# Mutating a nanobody against coenzyme PQQ synthesis D

The target is coenzyme PQQ synthesis D from Thermoanaerobacterium.

Target sequence: MRYKKNNYVFIRKENDEEYLLYNSKKNETLLMNDIGYIIFEFAIKYENLDDIIYNVCKFTGDDIDSAKYTIKNFIDELIDKEIIIKVEKYE

Starting nanobody, numbered sequentially along the chain: EVQLQASGGGFVQPGGSLRLSCAASGASSDTSTMGWFRQAPGKEREFVSAILVGPLGGHYYADSVKGRFTISRDNSKNTVYLQMNSLRAEDTATYYCAWWDSFFISGTPRYWGQGTQVTVSS

Folding the sequences together gives this model.
Amino acid sequence: MRYKKNNYVFIRKENDEEYLLYNSKKNETLLMNDIGYIIFEFAIKYENLDDIIYNVCKFTGDDIDSAKYTIKNFIDELIDKEIIIKVEKYE
Amino acid sequence: EVQLQASGGGFVQPGGSLRLSCAASGASSDTSTMGWFRQAPGKEREFVSAILVGPLGGHYYADSVKGRFTISRDNSKNTVYLQMNSLRAEDTATYYCAWWDSFFISGTPRYWGQGTQVTVSS
Repeated sequence: MRYKKNNYVFIRKENDEEYLLYNSKKNETLLMNDIGYIIFEFAIKYENLDDIIYNVCKFTGDDIDSAKYTIKNFIDELIDKEIIIKVEKYE
Repeated sequence: EVQLQASGGGFVQPGGSLRLSCAASGASSDTSTMGWFRQAPGKEREFVSAILVGPLGGHYYADSVKGRFTISRDNSKNTVYLQMNSLRAEDTATYYCAWWDSFFISGTPRYWGQGTQVTVSS
């Protein structure tokens, strides 16, 4: 299962720790921190949830068992807010 | 429904420290964020700091408080703290605890607590 960025979402880095997201279709502005941005970037980079979780935890130094549900819930919110879109594989 | 109880305000001299706390009750969500706003007389309410609920520990700070304020969360759930060091007169304000039903920060939290007064004066 793979994700891609919604083309109607624009992301601007505001400083080393904060990112501004604008969803032009919903006219919605959100603030996301650097950890959220890492989860977003890895969600569109890797091909499955396990790889996303593994690599986020490797980057942050968090324990996988303690962080995996928070990472999954964040990805679910990215989908709910239409920041990322599911891409199905045909294989 | 979430209820927020803020405490820890007070009167302090410049350079001093205070610790605010905010306990949340009534709901639990793995997608929530808690934080603080403040409002000085005659000014609009402004964002101070926020922390993600959960083990990742992501946080936000307004530029005006970076390096002086530290937000933290008690692992005994639903309580956040704001350690305010090196306080200045401009930090004088009513401080409001805030809750978002989201990992993302917007200008409109879902729930607000009652304010607690912080006064920094000689």

Every structure and effect reported here rests on a computed model of the interface, not on measurement.

## 1. p.His59Tyr

Does p.His59Tyr damage the interface? Yes, predicted binding suffers, and the starting design remains the reference. His59, in the binder's CDR2, only grazes target Asn33. The larger tyrosine may fit poorly there, but the mutant cannot be placed reliably on the target, so the cause is unclear.

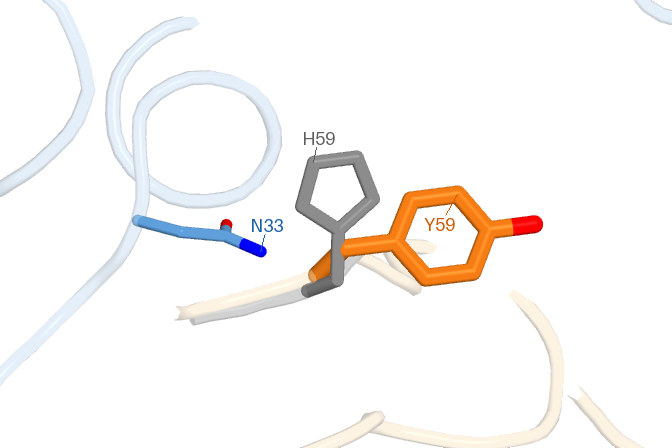
p.His59Tyr laid onto the reference pose, with the old side chain gray, the new one orange and target Asn33 blue. In every panel, a dashed line is a polar contact in that particular model; the text counts only contacts that most of the models share.

## 2. p.Ser102Asp

If we make p.Ser102Asp, do we lose affinity? Yes, predicted affinity falls sharply. Ser102 in CDR3 hydrogen-bonds to target Glu77, whereas the mutant has no dependable pose. Aspartate would put one negative charge beside another, so repulsion is a plausible cause.

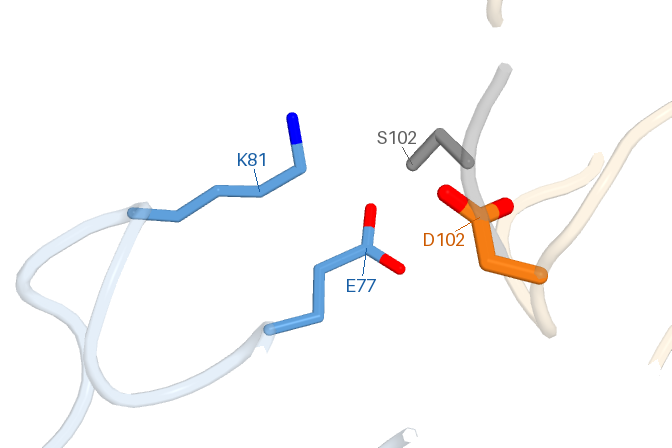
p.Ser102Asp with target Glu77 and Lys81.

## 3. p.Asp101Arg

How does p.Asp101Arg compare with the reference? It is predicted to underperform badly. Asp101 in CDR3 hardly reaches target Glu77, and the arginine mutant yields no convincing complex, although its charge might seem to suit glutamate. So faint a contact does not explain the loss.

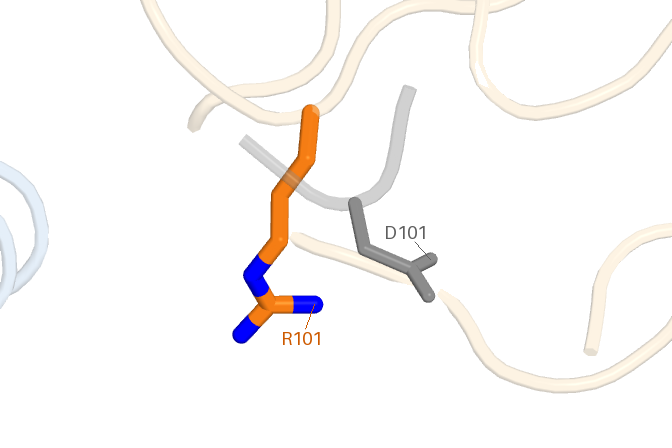
p.Asp101Arg, with no target residue near enough to draw.

## 4. p.Phe103Ala/p.Ile105Met

Does p.Phe103Ala/p.Ile105Met compromise binding? Yes, severely, in the prediction. In CDR3, Phe103 lies against target Thr70, Asn73, Phe74 and Glu77, while binder Ile105 touches target Leu31 and pairs with its backbone. The mutant's placement is uncertain. Losing the ring or swapping a branched side chain for a flexible one could each be responsible.

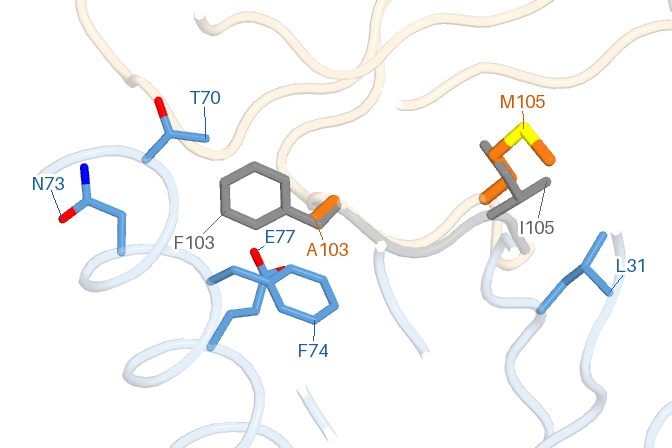
p.Phe103Ala/p.Ile105Met with target Leu31, Thr70, Asn73, Phe74 and Glu77.

## 5. p.Ser102Gly

Would the nanobody bind better or worse after p.Ser102Gly? Much worse, the model predicts. Glycine removes the hydroxyl of a serine that hydrogen-bonds to target Glu77, and no reliable pose emerges. This reference may depend on that bond to steady CDR3.

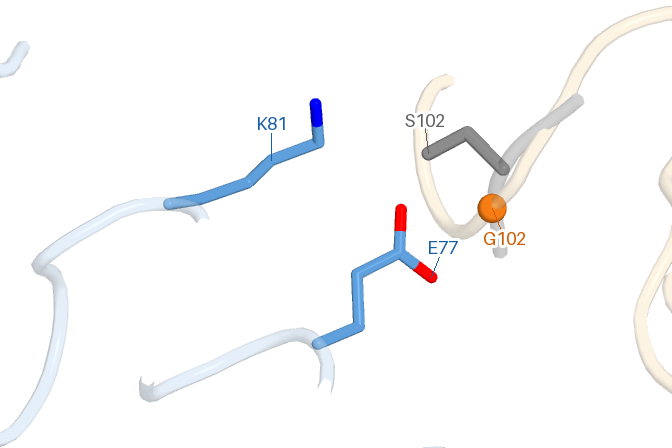
p.Ser102Gly laid onto the reference pose, beside target Glu77 and Lys81.

## 6. p.Val53Ile/p.Phe104Leu

Does p.Val53Ile/p.Phe104Leu harm the interface? No, it is predicted to benefit binding, and this mutant becomes the reference. CDR2 position 53 makes no lasting target contact with either side chain. In CDR3, Phe104 touches target Leu30, Met32, Phe74, Glu77, Leu78, Lys81 and Ile83, of which leucine keeps Leu30, Met32 and Lys81.

Elsewhere, binder Asp30 gains a hydrogen bond to target Thr70, and binder Thr31 and Leu52 reach target Phe74, though binder Phe103 loses its backbone bond to target Glu77. The smaller leucine may let the loops settle differently, but this pair alone cannot assign the credit.

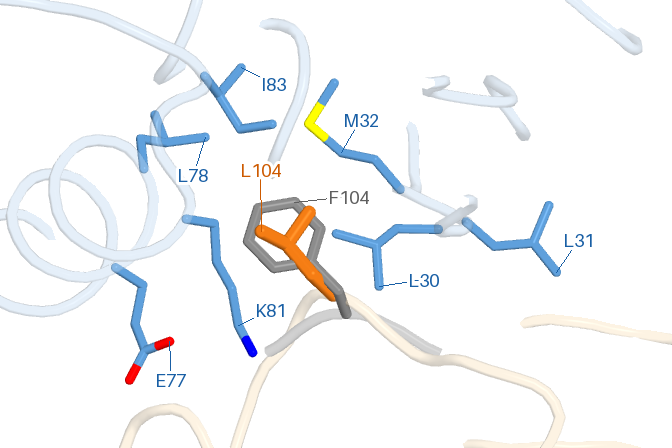
p.Phe104Leu among target Leu30, Met32, Glu77, Leu78, Lys81 and Ile83.

## 7. p.Ser106Lys

Do we lose affinity with p.Ser106Lys? Yes, computed affinity drops steeply. Ser106 in CDR3 brushes target Thr29 and Leu30, and the mutant has no trustworthy pose. There may be too little room for a long, charged side chain.

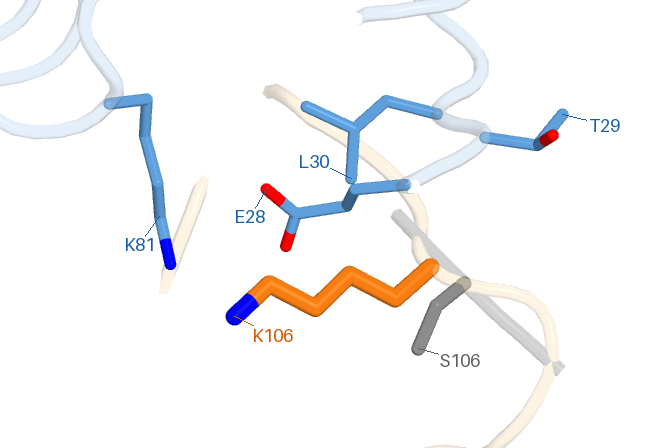
p.Ser106Lys with target Glu28, Thr29, Leu30 and Lys81.

## 8. p.Ile105Thr

How does p.Ile105Thr fare against the reference? It is expected to fall far short. Binder Ile105 rests on target Leu31, their backbones hydrogen-bonded, while the mutant finds no clear placement. Threonine keeps the branching but is smaller and polar, suggesting that hydrophobic packing supports the backbone pairing.

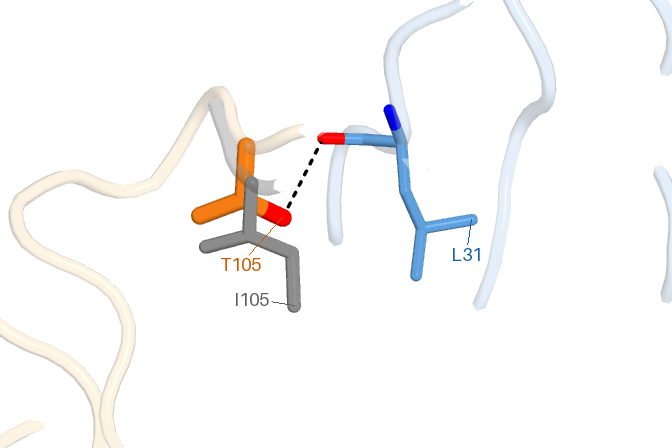
p.Ile105Thr beside target Leu31.

## 9. p.Ile105Leu/p.Ser106Pro

Does p.Ile105Leu/p.Ser106Pro compromise binding relative to the reference? Yes, modelled binding is far weaker. The original residues run alongside target Thr29 to Leu31, and the mutant's contacts cannot be established. Leucine moves the branch point and proline constrains the backbone, so either might upset the pairing with target Leu31.

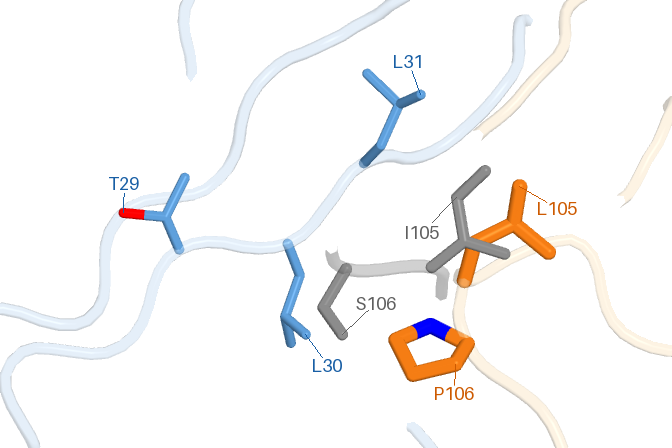
p.Ile105Leu/p.Ser106Pro with target Thr29, Leu30 and Leu31.

## 10. p.Gly58Leu

Is binding better or worse after p.Gly58Leu? Worse, by prediction. Gly58 in CDR2 skims target Asn33. Leucine reaches target Ile35, and the backbone of binder His59 gains a bond to target Asn33. However, in CDR1, Asp30 lets go of target Thr70 and Thr31 of target Phe74, which may outweigh the new contacts.

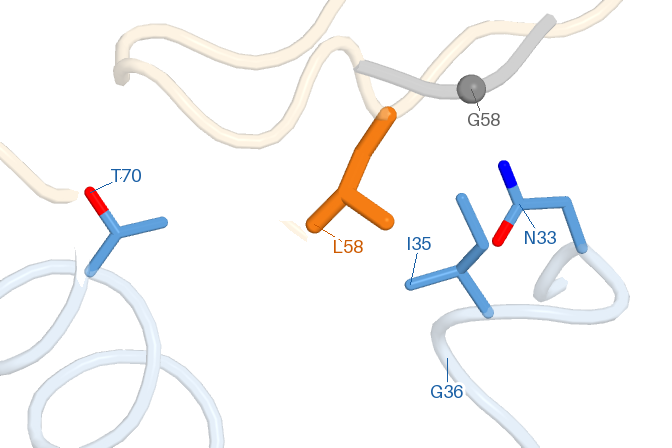
p.Gly58Leu with target Asn33, Ile35, Gly36 and Thr70.

## 11. p.Ser106His

Can you tell whether p.Ser106His damages the interface? Yes, predicted binding suffers greatly. Serine's light contact with target Thr29 and Leu30 gives way to an uncertain pose. Together with the lysine result, this suggests that binder position 106 needs a small residue.

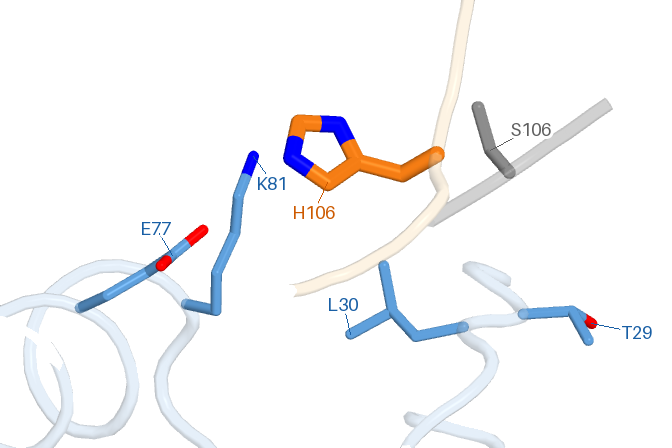
p.Ser106His with target Thr29, Leu30, Glu77 and Lys81.

## 12. p.Thr31Ile/p.Leu56Ser

If we make p.Thr31Ile/p.Leu56Ser, does affinity fall? Yes, a large fall is predicted. Thr31 in CDR1 contacts target Asn73 and Phe74, and Leu56 in CDR2 nestles among target Ile35, Asp62, Thr70, Ile71 and Phe74. No reliable complex emerges. Serine probably leaves that largely hydrophobic patch uncovered, although the CDR1 mutation may also contribute.

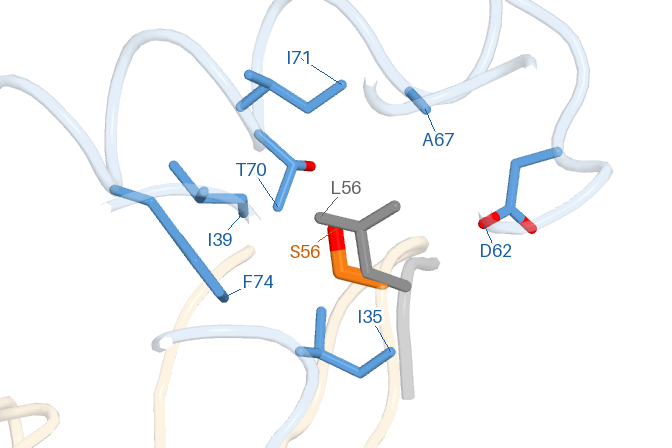
p.Leu56Ser laid onto the reference pose, near target Ile35, Asp62, Thr70, Ile71 and Phe74.

## 13. p.Leu52Ser/p.Leu104Lys

Where does p.Leu52Ser/p.Leu104Lys stand against the reference? It is predicted to rank far below. Leu52 in CDR2 touches target Phe74, and binder Leu104 touches target Leu30, Met32 and Lys81. The mutant lacks a credible pose. A lysine among hydrophobic residues and near another positive charge is probably costly, but its effect cannot be separated from the serine's.

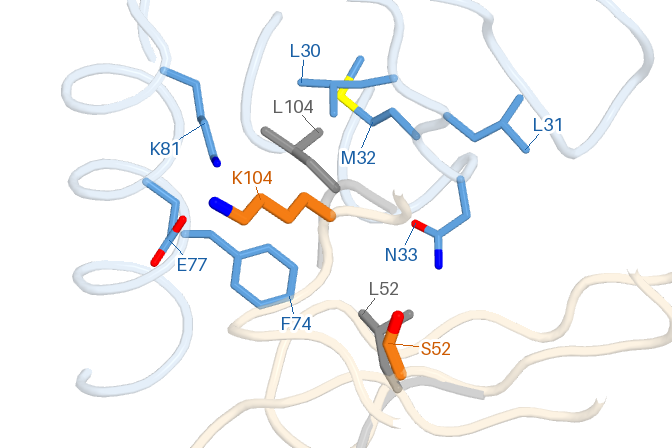
p.Leu52Ser/p.Leu104Lys laid onto the reference pose, with target Leu30, Met32, Asn33, Phe74 and Lys81.

## 14. p.Leu104Phe/p.Ile105Thr

Does p.Leu104Phe/p.Ile105Thr compromise binding? Yes, heavily, according to the model. The restored phenylalanine adds contacts with target Phe74, Glu77 and Ile83, but threonine loses both the packing and the backbone bond with target Leu31. CDR1 also loses contacts with target Thr70 and Phe74. Since p.Ile105Thr is very damaging alone, it could suffice to explain the result.

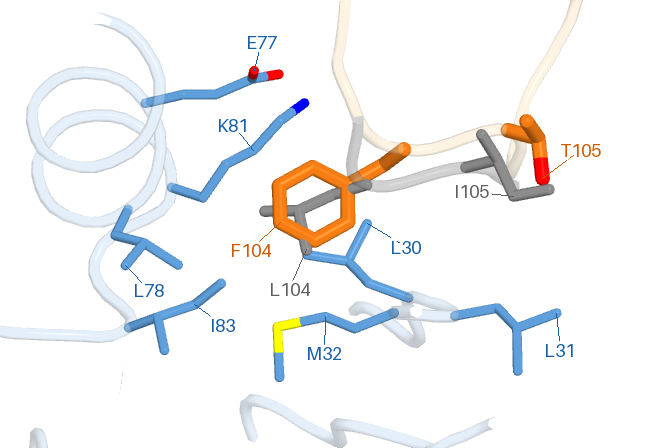
p.Leu104Phe/p.Ile105Thr with target Leu30, Leu31, Met32, Glu77, Lys81 and Ile83.

## 15. p.Leu52Asn

Would the nanobody bind better or worse after p.Leu52Asn? Much better, the model predicts, and this mutant becomes the reference. Binder residue 52 trades packing against target Phe74 for a hydrogen bond to target Asn33, a natural partner for an amide.

CDR3 adjusts too. Its Leu104 now reaches target Phe74, and its Phe103 meets target Ile35 and regains the backbone bond to target Glu77, while binder Ser102 loses its bond to that glutamate. The gain probably reflects both the new polar contact and this repacking.

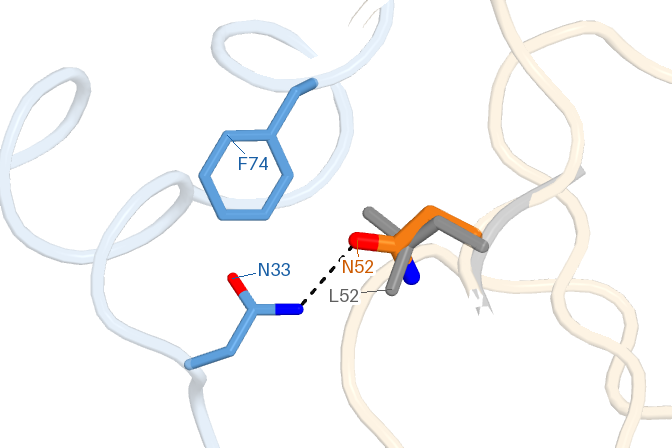
p.Leu52Asn with target Asn33 and Phe74.

## 16. p.Gly107Val

Does p.Gly107Val damage the interface? No, binding is expected to hold about level, and the reference keeps its glycine. Neither residue at this CDR3 position makes a persistent target contact, which fits the neutral outcome.

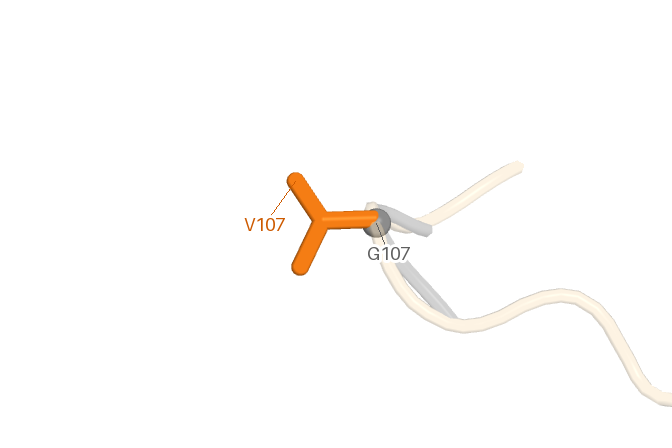
p.Gly107Val, with no target residue close enough to show.

## 17. p.Ser102Gly

If we make p.Ser102Gly in the current reference, do we lose affinity? No, predicted affinity rises, and the mutation is carried forward. Binder Ser102 now only grazes target Glu77 and Lys81, and glycine still brushes the glutamate. Binder Phe103 shifts from target Ile35 and Gly36 to Thr70, binder Leu104 gains target Lys81, and binder Asp30 loses its bond to target Thr70.

The same mutation is very harmful in mutant 5, whose reference has a hydrogen bond from this serine. With that bond already gone, glycine's flexibility may help the loop settle.

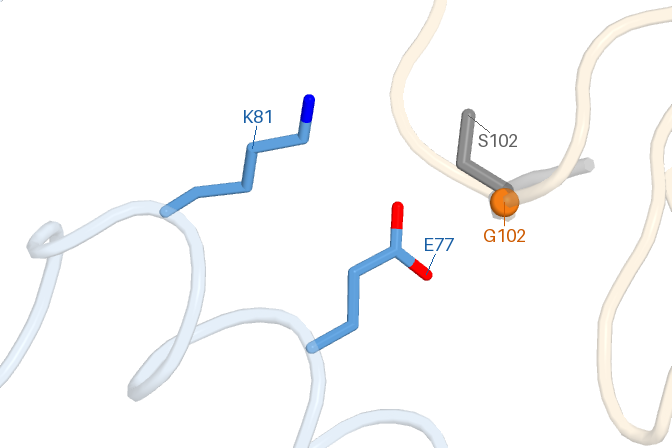
p.Ser102Gly with target Glu77 and Lys81.

## 18. p.Leu104Phe

How does p.Leu104Phe alone compare with the reference? It is predicted to underperform by a wide margin. Binder Leu104 contacts target Leu21, Leu30, Met32, Phe74, Glu77 and Lys81. Phenylalanine adds target Ile83 but loses target Leu21 and a backbone hydrogen bond to target Glu77. Leucine's shape seems to suit this pocket better, hinting that it also helps in mutant 6.

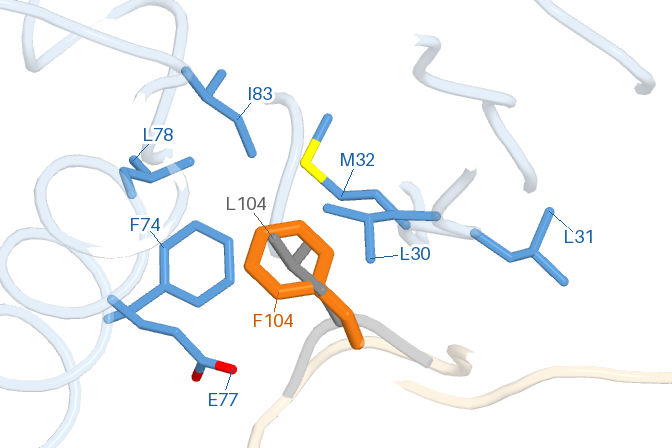
p.Leu104Phe with target Leu30, Met32, Phe74, Glu77 and Ile83.

## 19. p.Leu104Tyr

Does p.Leu104Tyr compromise binding? Yes, the predicted loss is large. Of leucine's target partners, tyrosine retains only Leu30 and Phe74, and the backbone bond to target Glu77 disappears. A rigid ring tipped with a polar hydroxyl probably fits this mostly hydrophobic pocket poorly.

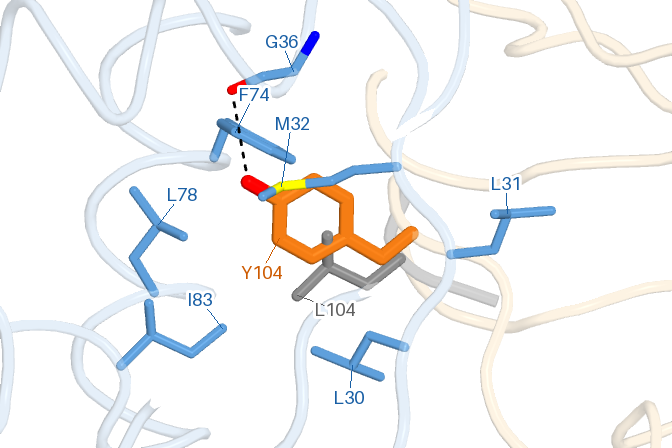
p.Leu104Tyr with target Leu30, Met32, Gly36, Phe74, Leu78 and Ile83.

## What this target wants from a binder

The best design is mutant 17, which carries p.Leu52Asn/p.Val53Ile/p.Ser102Gly/p.Phe104Leu and is predicted to bind far better than the starting nanobody, with a confidently modelled interface.

Final sequence: EVQLQASGGGFVQPGGSLRLSCAASGASSDTSTMGWFRQAPGKEREFVSAINIGPLGGHYYADSVKGRFTISRDNSKNTVYLQMNSLRAEDTATYYCAWWDGFLISGTPRYWGQGTQVTVSS

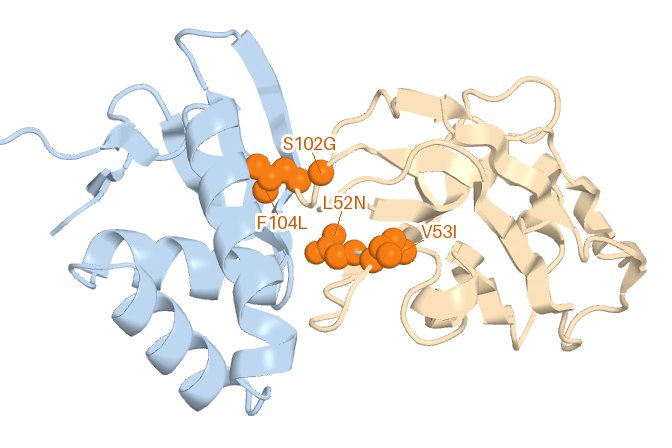
The final complex, with the target pale blue, the binder pale orange and side chains that differ from the start as orange spheres.

The predictions favor a hydrophobic stretch in CDR3: Phe103 against target Thr70 and Phe74, Leu104 in the pocket around target Leu30, Met32 and Phe74, and Ile105 paired with target Leu31. The backbone of this stretch hydrogen-bonds to target Glu77.

In CDR2, they favor a polar Asn52 bonded to target Asn33. The best design also keeps nonpolar binder Pro55 and Leu56 against target Thr70, and framework Tyr60 bonded to the backbone of target Leu31 and Asn33, though no mutant isolates these positions.

The predictions disfavor aromatic rings at binder position 104, threonine at 105, larger side chains at 58, 59 and 106, arginine at 101 and aspartate at 102. Glycine at 102 is favored only in the setting where serine has already lost its hydrogen bond, so each mutation needs judging in the design that will carry it.